A tryptophan, next to last in the target chain, sits among side chains from all three CDRs and the framework of the starting nanobody. The target is a PRC-barrel domain-containing protein from Curtobacterium, possibly just one domain of it.

Target sequence: MQTSTAPAFRIRSTPVARSRGDLRVLDVRDDLSRVTRANGEIVGYVDRVDVAGGTAYRARRYVATERRFVELPNVWSADDAVDCLRWG

Starting nanobody: QVQLQESGGGLVQAGGSLRLSCAASGRTSSIYAMGWFRQAPGKEREFVATVIWIDGEIVYADFVKGRFTLSRDNAKNMVYLQMNSLKPEDTAVYYCGAKAFVPEGGPFPLETYWGQGTQVTVSS

Modelled complex:
């Protein structure tokens, strides 16, 4: 009997998401996270970057009125970078 | 460092209005968010409304339901909270808050700054 087994795309496309306030943080690569609202709207991204003194993080906030991303200053933790994207 | 000064609190009857103001001073160019939180006796401080400085996006807590309006004046580093249709459960100390990058070389530490608070009392 043949059983059709599709790849477990739901597992791979189901994000290992965590919450920070009302934001969802999805690791899309080892060095890149996508930050969304609960409804899926993208707020920005967080990069991991190597700098003098160690590993830093920077947020890129999506500015919808300008249809572009704006980079924020580097910070020392990913949670701090997410916090720069929204407060609430 | 950043200093925050609230004003505009007071006693008001239910259904009334108040306008809170918060002025930021010091290293204000490093502020990336400002807003209002409140704390009623015996409760934890809770989010009311915030603005992200770079694009002016405003977020409100669900309980606000259109009764409060946050606004800002970028040139003066001010935020305001217009509170309408006030209810006795809005009675609290309202705190202005700001989040800022603290320039110390890079990457920058983040700090949260709070004002001393302003009392809002809504009588029935």
């Amino acid at each position: 009997m043949q059983t059709s087994t599709a790849p477990a795309f739901r597992i791979r496309s189901t994000p290992v998401a965590r919450s920070r306030g009302d934001l969802r943080v999805l690791d899309v690569r080892d060095d890149l996270s996508r930050v969304t609202r609960a409804n899926g709207e993208i707020v920005g991204y967080v990069d991991r970057v190597d700098v003098a003194g160690g590993t830093a993080y920077r947020a890129r906030r999506y500015v919808a009125t300008e249809r572009r991303f704006v980079e924020l200053p580097n910070v020392w933790s990913a949670d701090d970078a997410v916090d720069c994207l929204r407060w609430g | 460092q950043v200093q925050l000064q609230e004003s505009g609190g007071g006693l008001v009857q239910a259904g009334g209005s108040l306008r809170l103001s918060c002025a930021a001073s010091g290293r204000t160019s490093s502020i990336y968010a400002m807003g209002w939180f409140r704390q009623a006796p015996g409760k934890e401080r809770e989010f009311v409304a915030t603005v992200i400085w770079i694009d002016g996006e405003i977020v409100y807590a669900d309980f606000v339901k259109g009764r409060f309006t946050l606004s800002r004046d970028n040139a003066k580093n001010m935020v305001y909270l217009q509170m309408n249709s006030l209810k006795p459960e809005d009675t609290a100390v309202y705190y202005c808050g700001a989040k800022a990058f603290v320039p110390e070389g890079g990457p920058f530490p983040l700090e949260t700054y709070w004002g001393q608070g302003t009392q809002v009392t809504v009588s029935s």

That tryptophan is target Trp87. Elsewhere, the binder's CDR2 forms salt bridges with target Arg61, and its CDR3 runs along the target loop from Pro73 to Trp76. Mutations are always in the binder, and numbering is sequential rather than by an antibody scheme. Each design is built from and compared with the incumbent, the best design so far. Every structure and every gain or loss described here is a computational estimate, not a measurement.

## Design 1

Tyrosine goes in place of Ala98 and asparagine in place of Lys99, early in CDR3. The alanine grazes target Trp87, while the lysine lies against it. Predicted affinity decreases sharply, and no reliable pose emerges. Crowding by tyrosine or loss of lysine's long aliphatic chain could be responsible.

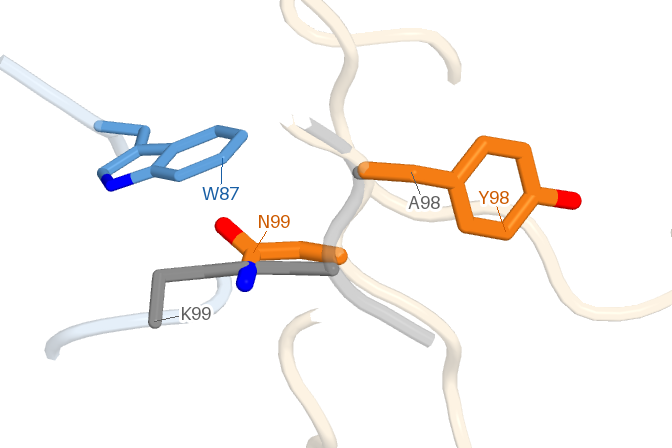
Tyr98 and Asn99 near target Trp87, with old side chains gray, new ones orange and target residues blue. Here and below, any dashes link polar atoms that lie close in one sampled model; some don't hold up in repeat predictions, and the text doesn't count them.

## Design 2

CDR3 takes arginine in place of Lys99 and glycine in place of Phe108. The lysine contacts target Trp87; the phenylalanine touches target Pro73 and hydrogen-bonds, backbone to backbone, with target Asn74. The modelled interface improves, making this the incumbent. Arg99 still rests on the tryptophan, and Gly108 keeps the backbone bond without the proline contact. Arginine may cover the indole better, or glycine may relax the loop; neither is tested alone.

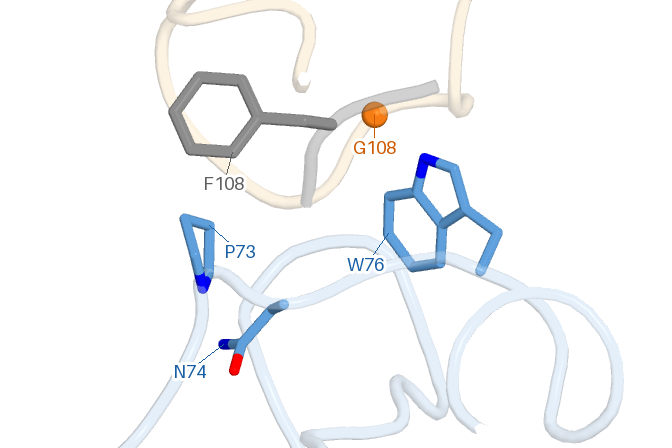
Glycine in place of Phe108, with target Pro73, Asn74 and Trp76.

## Design 3

This design has threonine in place of Asp55 and leucine in place of Phe101. In CDR2, the aspartate salt-bridges to target Arg61 and touches Val63; in CDR3, the phenylalanine meets target Leu72, Pro73, Val75 and Cys84. The predicted effect is strongly negative. With no dependable pose, the lost charge and the lost ring are both suspects.

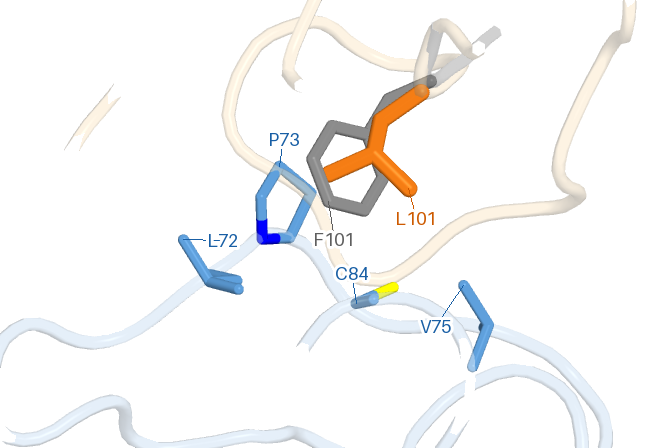
Leucine in place of Phe101, with target Leu72, Pro73, Val75 and Cys84.

## Design 4

The mutation is proline in place of Ala98, which only brushes target Trp87. The design greatly underperforms in silico and cannot be placed with confidence. Proline removes a backbone NH, so it may distort the base of CDR3.

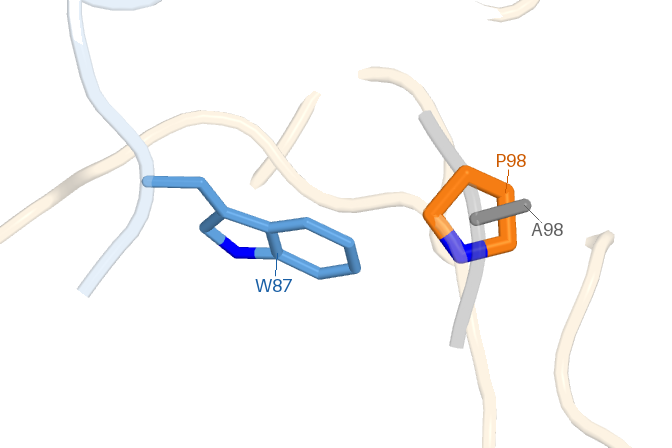
Proline in place of Ala98, beside target Trp87.

## Design 5

Threonine in place of Asp55 now comes alone, altering the partner of target Arg61 and Val63. Predicted affinity decreases steeply, leaving no credible pose. The salt bridge probably matters, since neutral threonine cannot form it. This mutation could account for design 3, so the effect of Leu101 remains unknown.

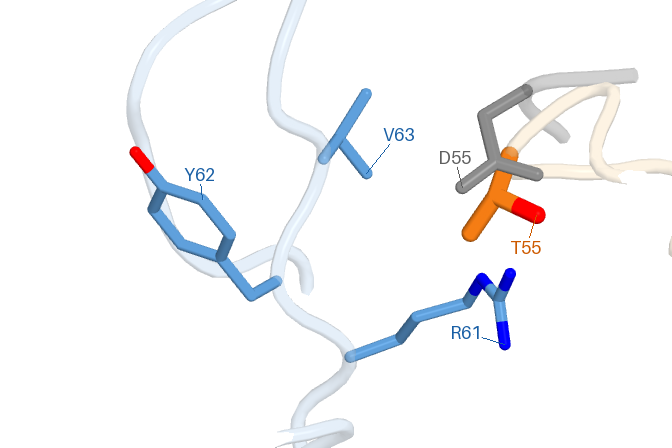
Threonine in place of Asp55, with target Arg61, Tyr62 and Val63.

## Design 6

CDR1 receives glutamine in place of Tyr32, which touches target Cys84, and CDR2 proline in place of Ile52, which leans on target Arg61 and Arg86. The modelled interface deteriorates severely, and its geometry is uncertain. Lost ring packing or a strained CDR2 backbone might explain this.

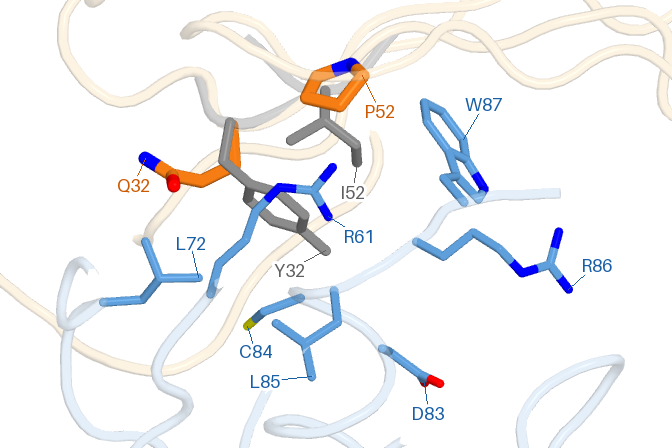
Gln32 and Pro52, with target residues including Arg61, Cys84 and Arg86.

## Design 7

Aspartate in place of Tyr32 accompanies phenylalanine in place of Gly108. The tyrosine contacts target Cys84, and the glycine bonds to the backbone of target Asn74. The predicted effect is large and negative, with no settled pose. Since the starting design accommodates Phe108, suspicion leans toward Asp32, which would bring negative charge near target Asp83.

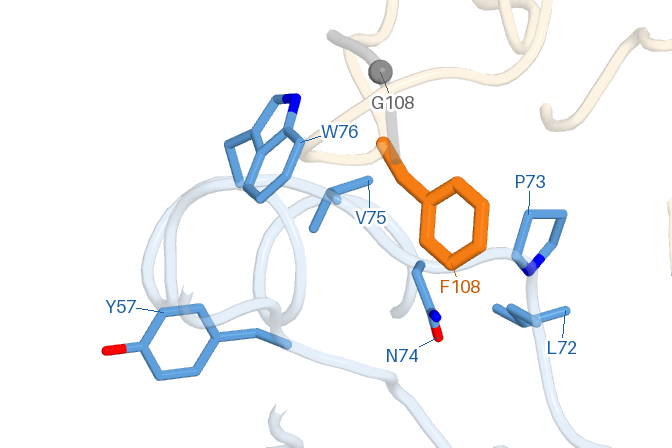
Phenylalanine in place of Gly108, with target Tyr57 and Leu72 through Trp76.

## Design 8

CDR3 gets tyrosine in place of Pro107, which nestles among target Val51, Ala56, Asn74, Val75 and Trp76 and hydrogen-bonds to the last through its backbone. In silico, the design underperforms by a wide margin. No trustworthy pose results; this largely nonpolar niche may need proline's compact, rigid ring.

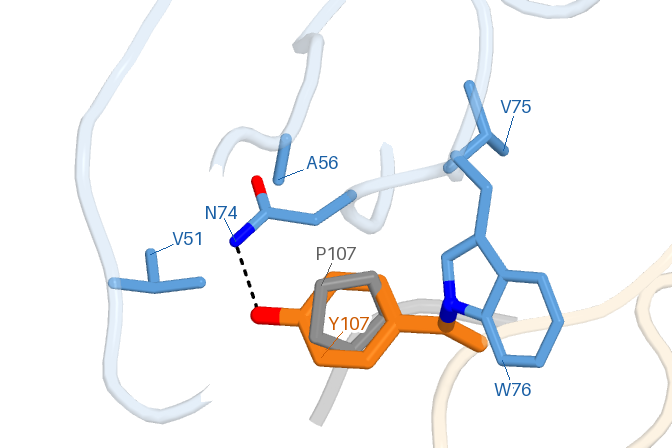
Tyrosine in place of Pro107, with target Val51, Ala56 and Asn74 through Trp76.

## Design 9

Here tryptophan stands in place of Ala33, a CDR1 contact of target Trp87, and serine in place of Gly108, the backbone partner of target Asn74. Predicted affinity decreases greatly, and the binder's placement is unresolved. A second indole may not fit beside the target's, though serine could contribute.

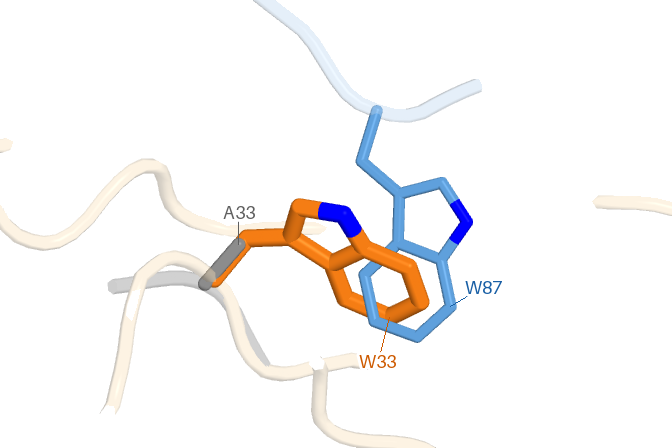
Tryptophan in place of Ala33, beside target Trp87.

## Design 10

Histidine in place of Tyr32 is paired with arginine in place of Glu104. The tyrosine rests on target Cys84, while the CDR3 glutamate has no consistent contact. The modelled interface improves greatly, and both mutations enter the incumbent.

His32 touches target Leu72 and Cys84 and hydrogen-bonds to the cysteine's backbone. Binder Arg99 now meets target Asp83 and bonds to its backbone, and the backbone of binder Leu110 bonds to target Asp80. Meanwhile, binder Ile52 leaves target Arg86, and binder Glu57 loses its salt bridge to target Arg37. The smaller, polar ring plausibly seats the binder closer to the target's helix. Arg104 finds no steady partner, but its charge could still matter.

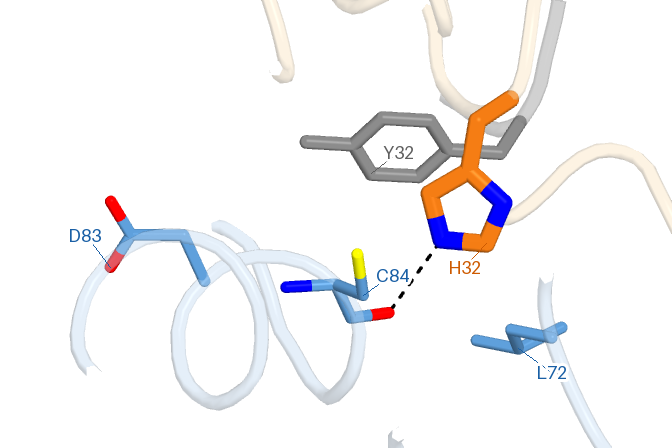
Histidine in place of Tyr32, with target Leu72, Asp83 and Cys84.

## Design 11

Next is phenylalanine in place of Arg99, which spans target Asp83 and Trp87. The predicted effect is heavily negative, without a convincing pose. Phenylalanine cannot donate the hydrogen bond to the aspartate's backbone, and its rigid ring may fit poorly where flexible lysine and arginine both fit.

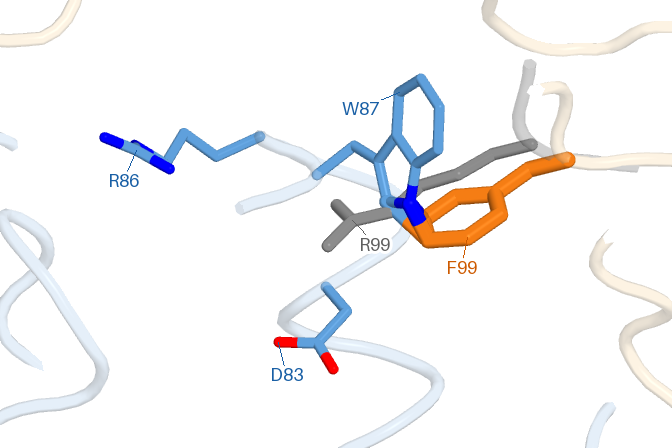
Phenylalanine in place of Arg99, with target Asp83, Arg86 and Trp87.

## Design 12

CDR3 carries isoleucine in place of Gly97, which skims target Trp87, and histidine in place of Pro107, in the niche by target Val51 and Trp76. The modelled interface deteriorates drastically, leaving no reliable contacts to read. Losing the proline is a plausible cause, as in design 8, but isoleucine's bulk may add to it.

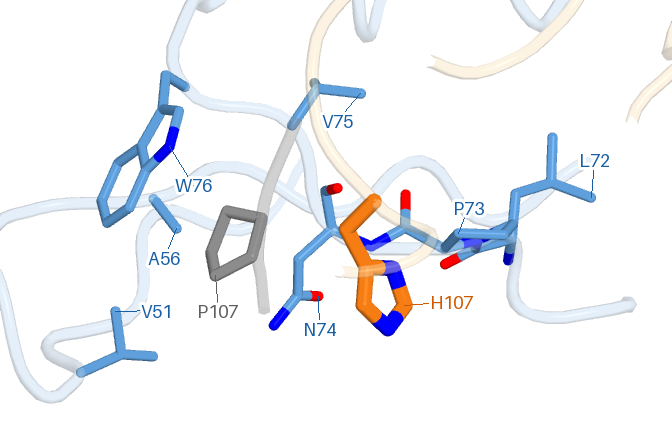
Histidine in place of Pro107, with target Val51, Ala56 and Leu72 through Trp76.

## Design 13

Tryptophan goes in place of Thr50 in CDR2, and phenylalanine in place of Thr112 in CDR3. Both threonines flank target Trp87, and the first hydrogen-bonds to its backbone. Predicted affinity decreases markedly, with no clear pose. The added rings may fill space that the target's indole needs.

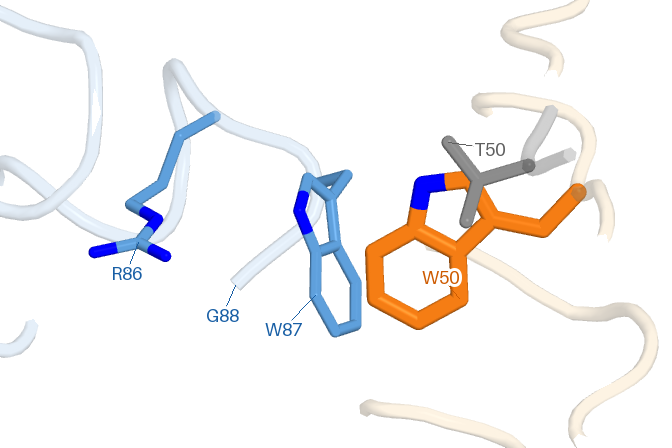
Tryptophan in place of Thr50, with target Arg86, Trp87 and Gly88.

## Design 14

The mutation is serine in place of Pro109, a CDR3 residue that scarcely reaches target Asp80. This design outperforms the incumbent in silico and replaces it. Ser109 itself only grazes target Val75 and Asp80. However, binder Arg104 now lies against target Trp76 and bonds to it through its own backbone, while binder Gly108 gains a backbone-to-backbone bond with that tryptophan. Removing proline probably lets the loop settle along the target.

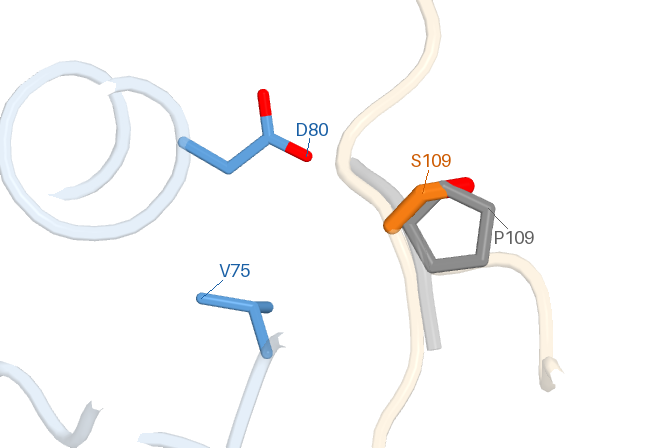
Serine in place of Pro109, with target Val75 and Asp80.

## Design 15

Arginine goes in place of both Pro107, in its nonpolar niche, and Ser109, at the fringe of target Val75 and Asp80. The predicted effect is strongly negative, and the pose shifts. Arg107 keeps target Ala56 and Trp76 and bonds to the backbones of target Gly53 and Thr55, but loses target Val51, Asn74 and Val75. Arg109 merely brushes the aspartate, and binder Asp55 leaves target Val63. The new hydrogen bonds apparently cannot repay the lost packing.

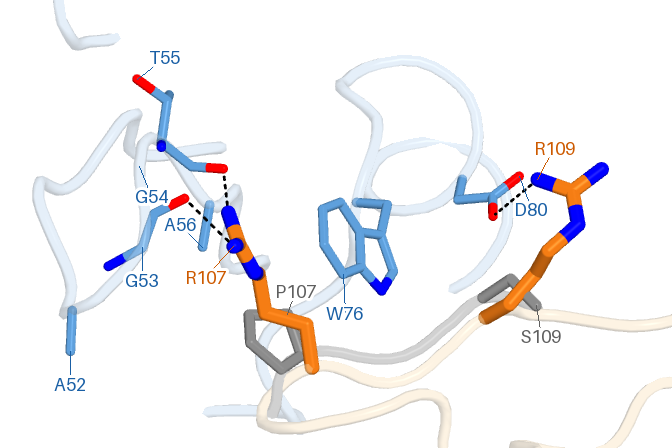
Arg107 and Arg109, with target Ala52 through Ala56, Trp76 and Asp80.

## Design 16

This design puts isoleucine in place of Gly108, whose backbone pairs with those of target Asn74 and Trp76. Predicted affinity decreases. Ile108 keeps those bonds and adds contact with target Pro73 and Val75, and binder Glu57 gains packing against target Arg61, but binder Phe101 loses target Val75. The branched side chain may compete with that phenylalanine for the same surface.

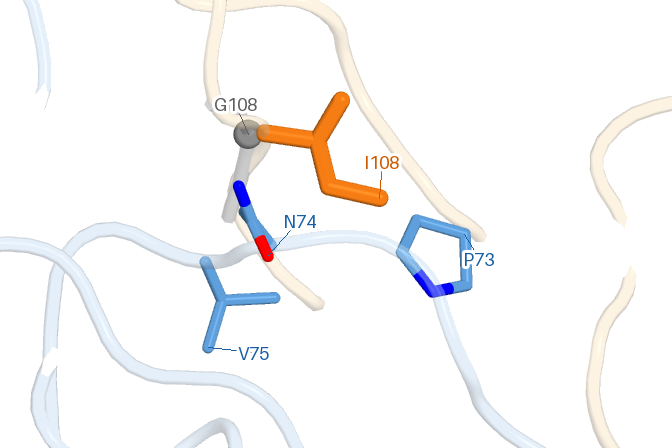
Isoleucine in place of Gly108, with target Pro73, Asn74 and Val75.

## What the predictions favor

Design 14 is the overall best, far outperforming the start in silico with a confidently modelled interface. It carries His32, Arg99, Arg104, Gly108 and Ser109.

Final sequence: QVQLQESGGGLVQAGGSLRLSCAASGRTSSIHAMGWFRQAPGKEREFVATVIWIDGEIVYADFVKGRFTLSRDNAKNMVYLQMNSLKPEDTAVYYCGARAFVPRGGPGSLETYWGQGTQVTVSS

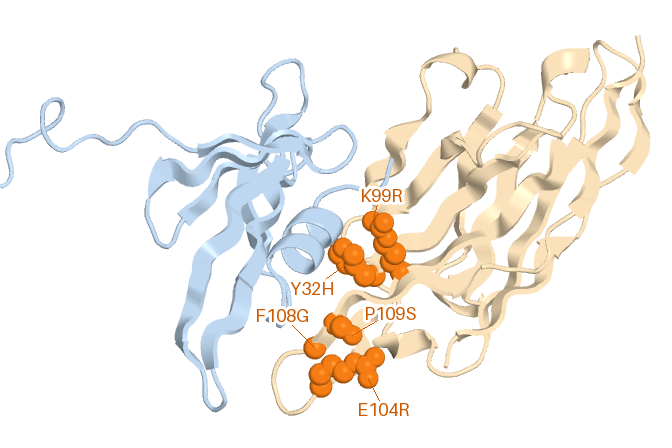
The final complex, with the target pale blue, the binder pale orange and side chains that differ from the start as orange spheres.

The predictions favor a pocket for target Trp87, lined by the binder's small Ala33, Thr50 and Thr112, aromatic Phe37 and Trp114, and long, flexible Arg99. Target Arg61 calls for acidic partners, particularly binder Asp55, supported by Glu57. Around target Cys84, the favored binder combines hydrogen-bonding His32 with hydrophobic Phe101 and Leu110. Along target Asn74 to Trp76, it offers compact Pro107, the bare backbone of Gly108 and the more flexible serine at 109.

The models argue against neutralizing binder Asp55, enlarging Pro107 or Gly108, and placing proline at 98 or phenylalanine at 99. Other bulky additions around target Trp87 also look unfavorable, though that evidence comes only from paired mutations.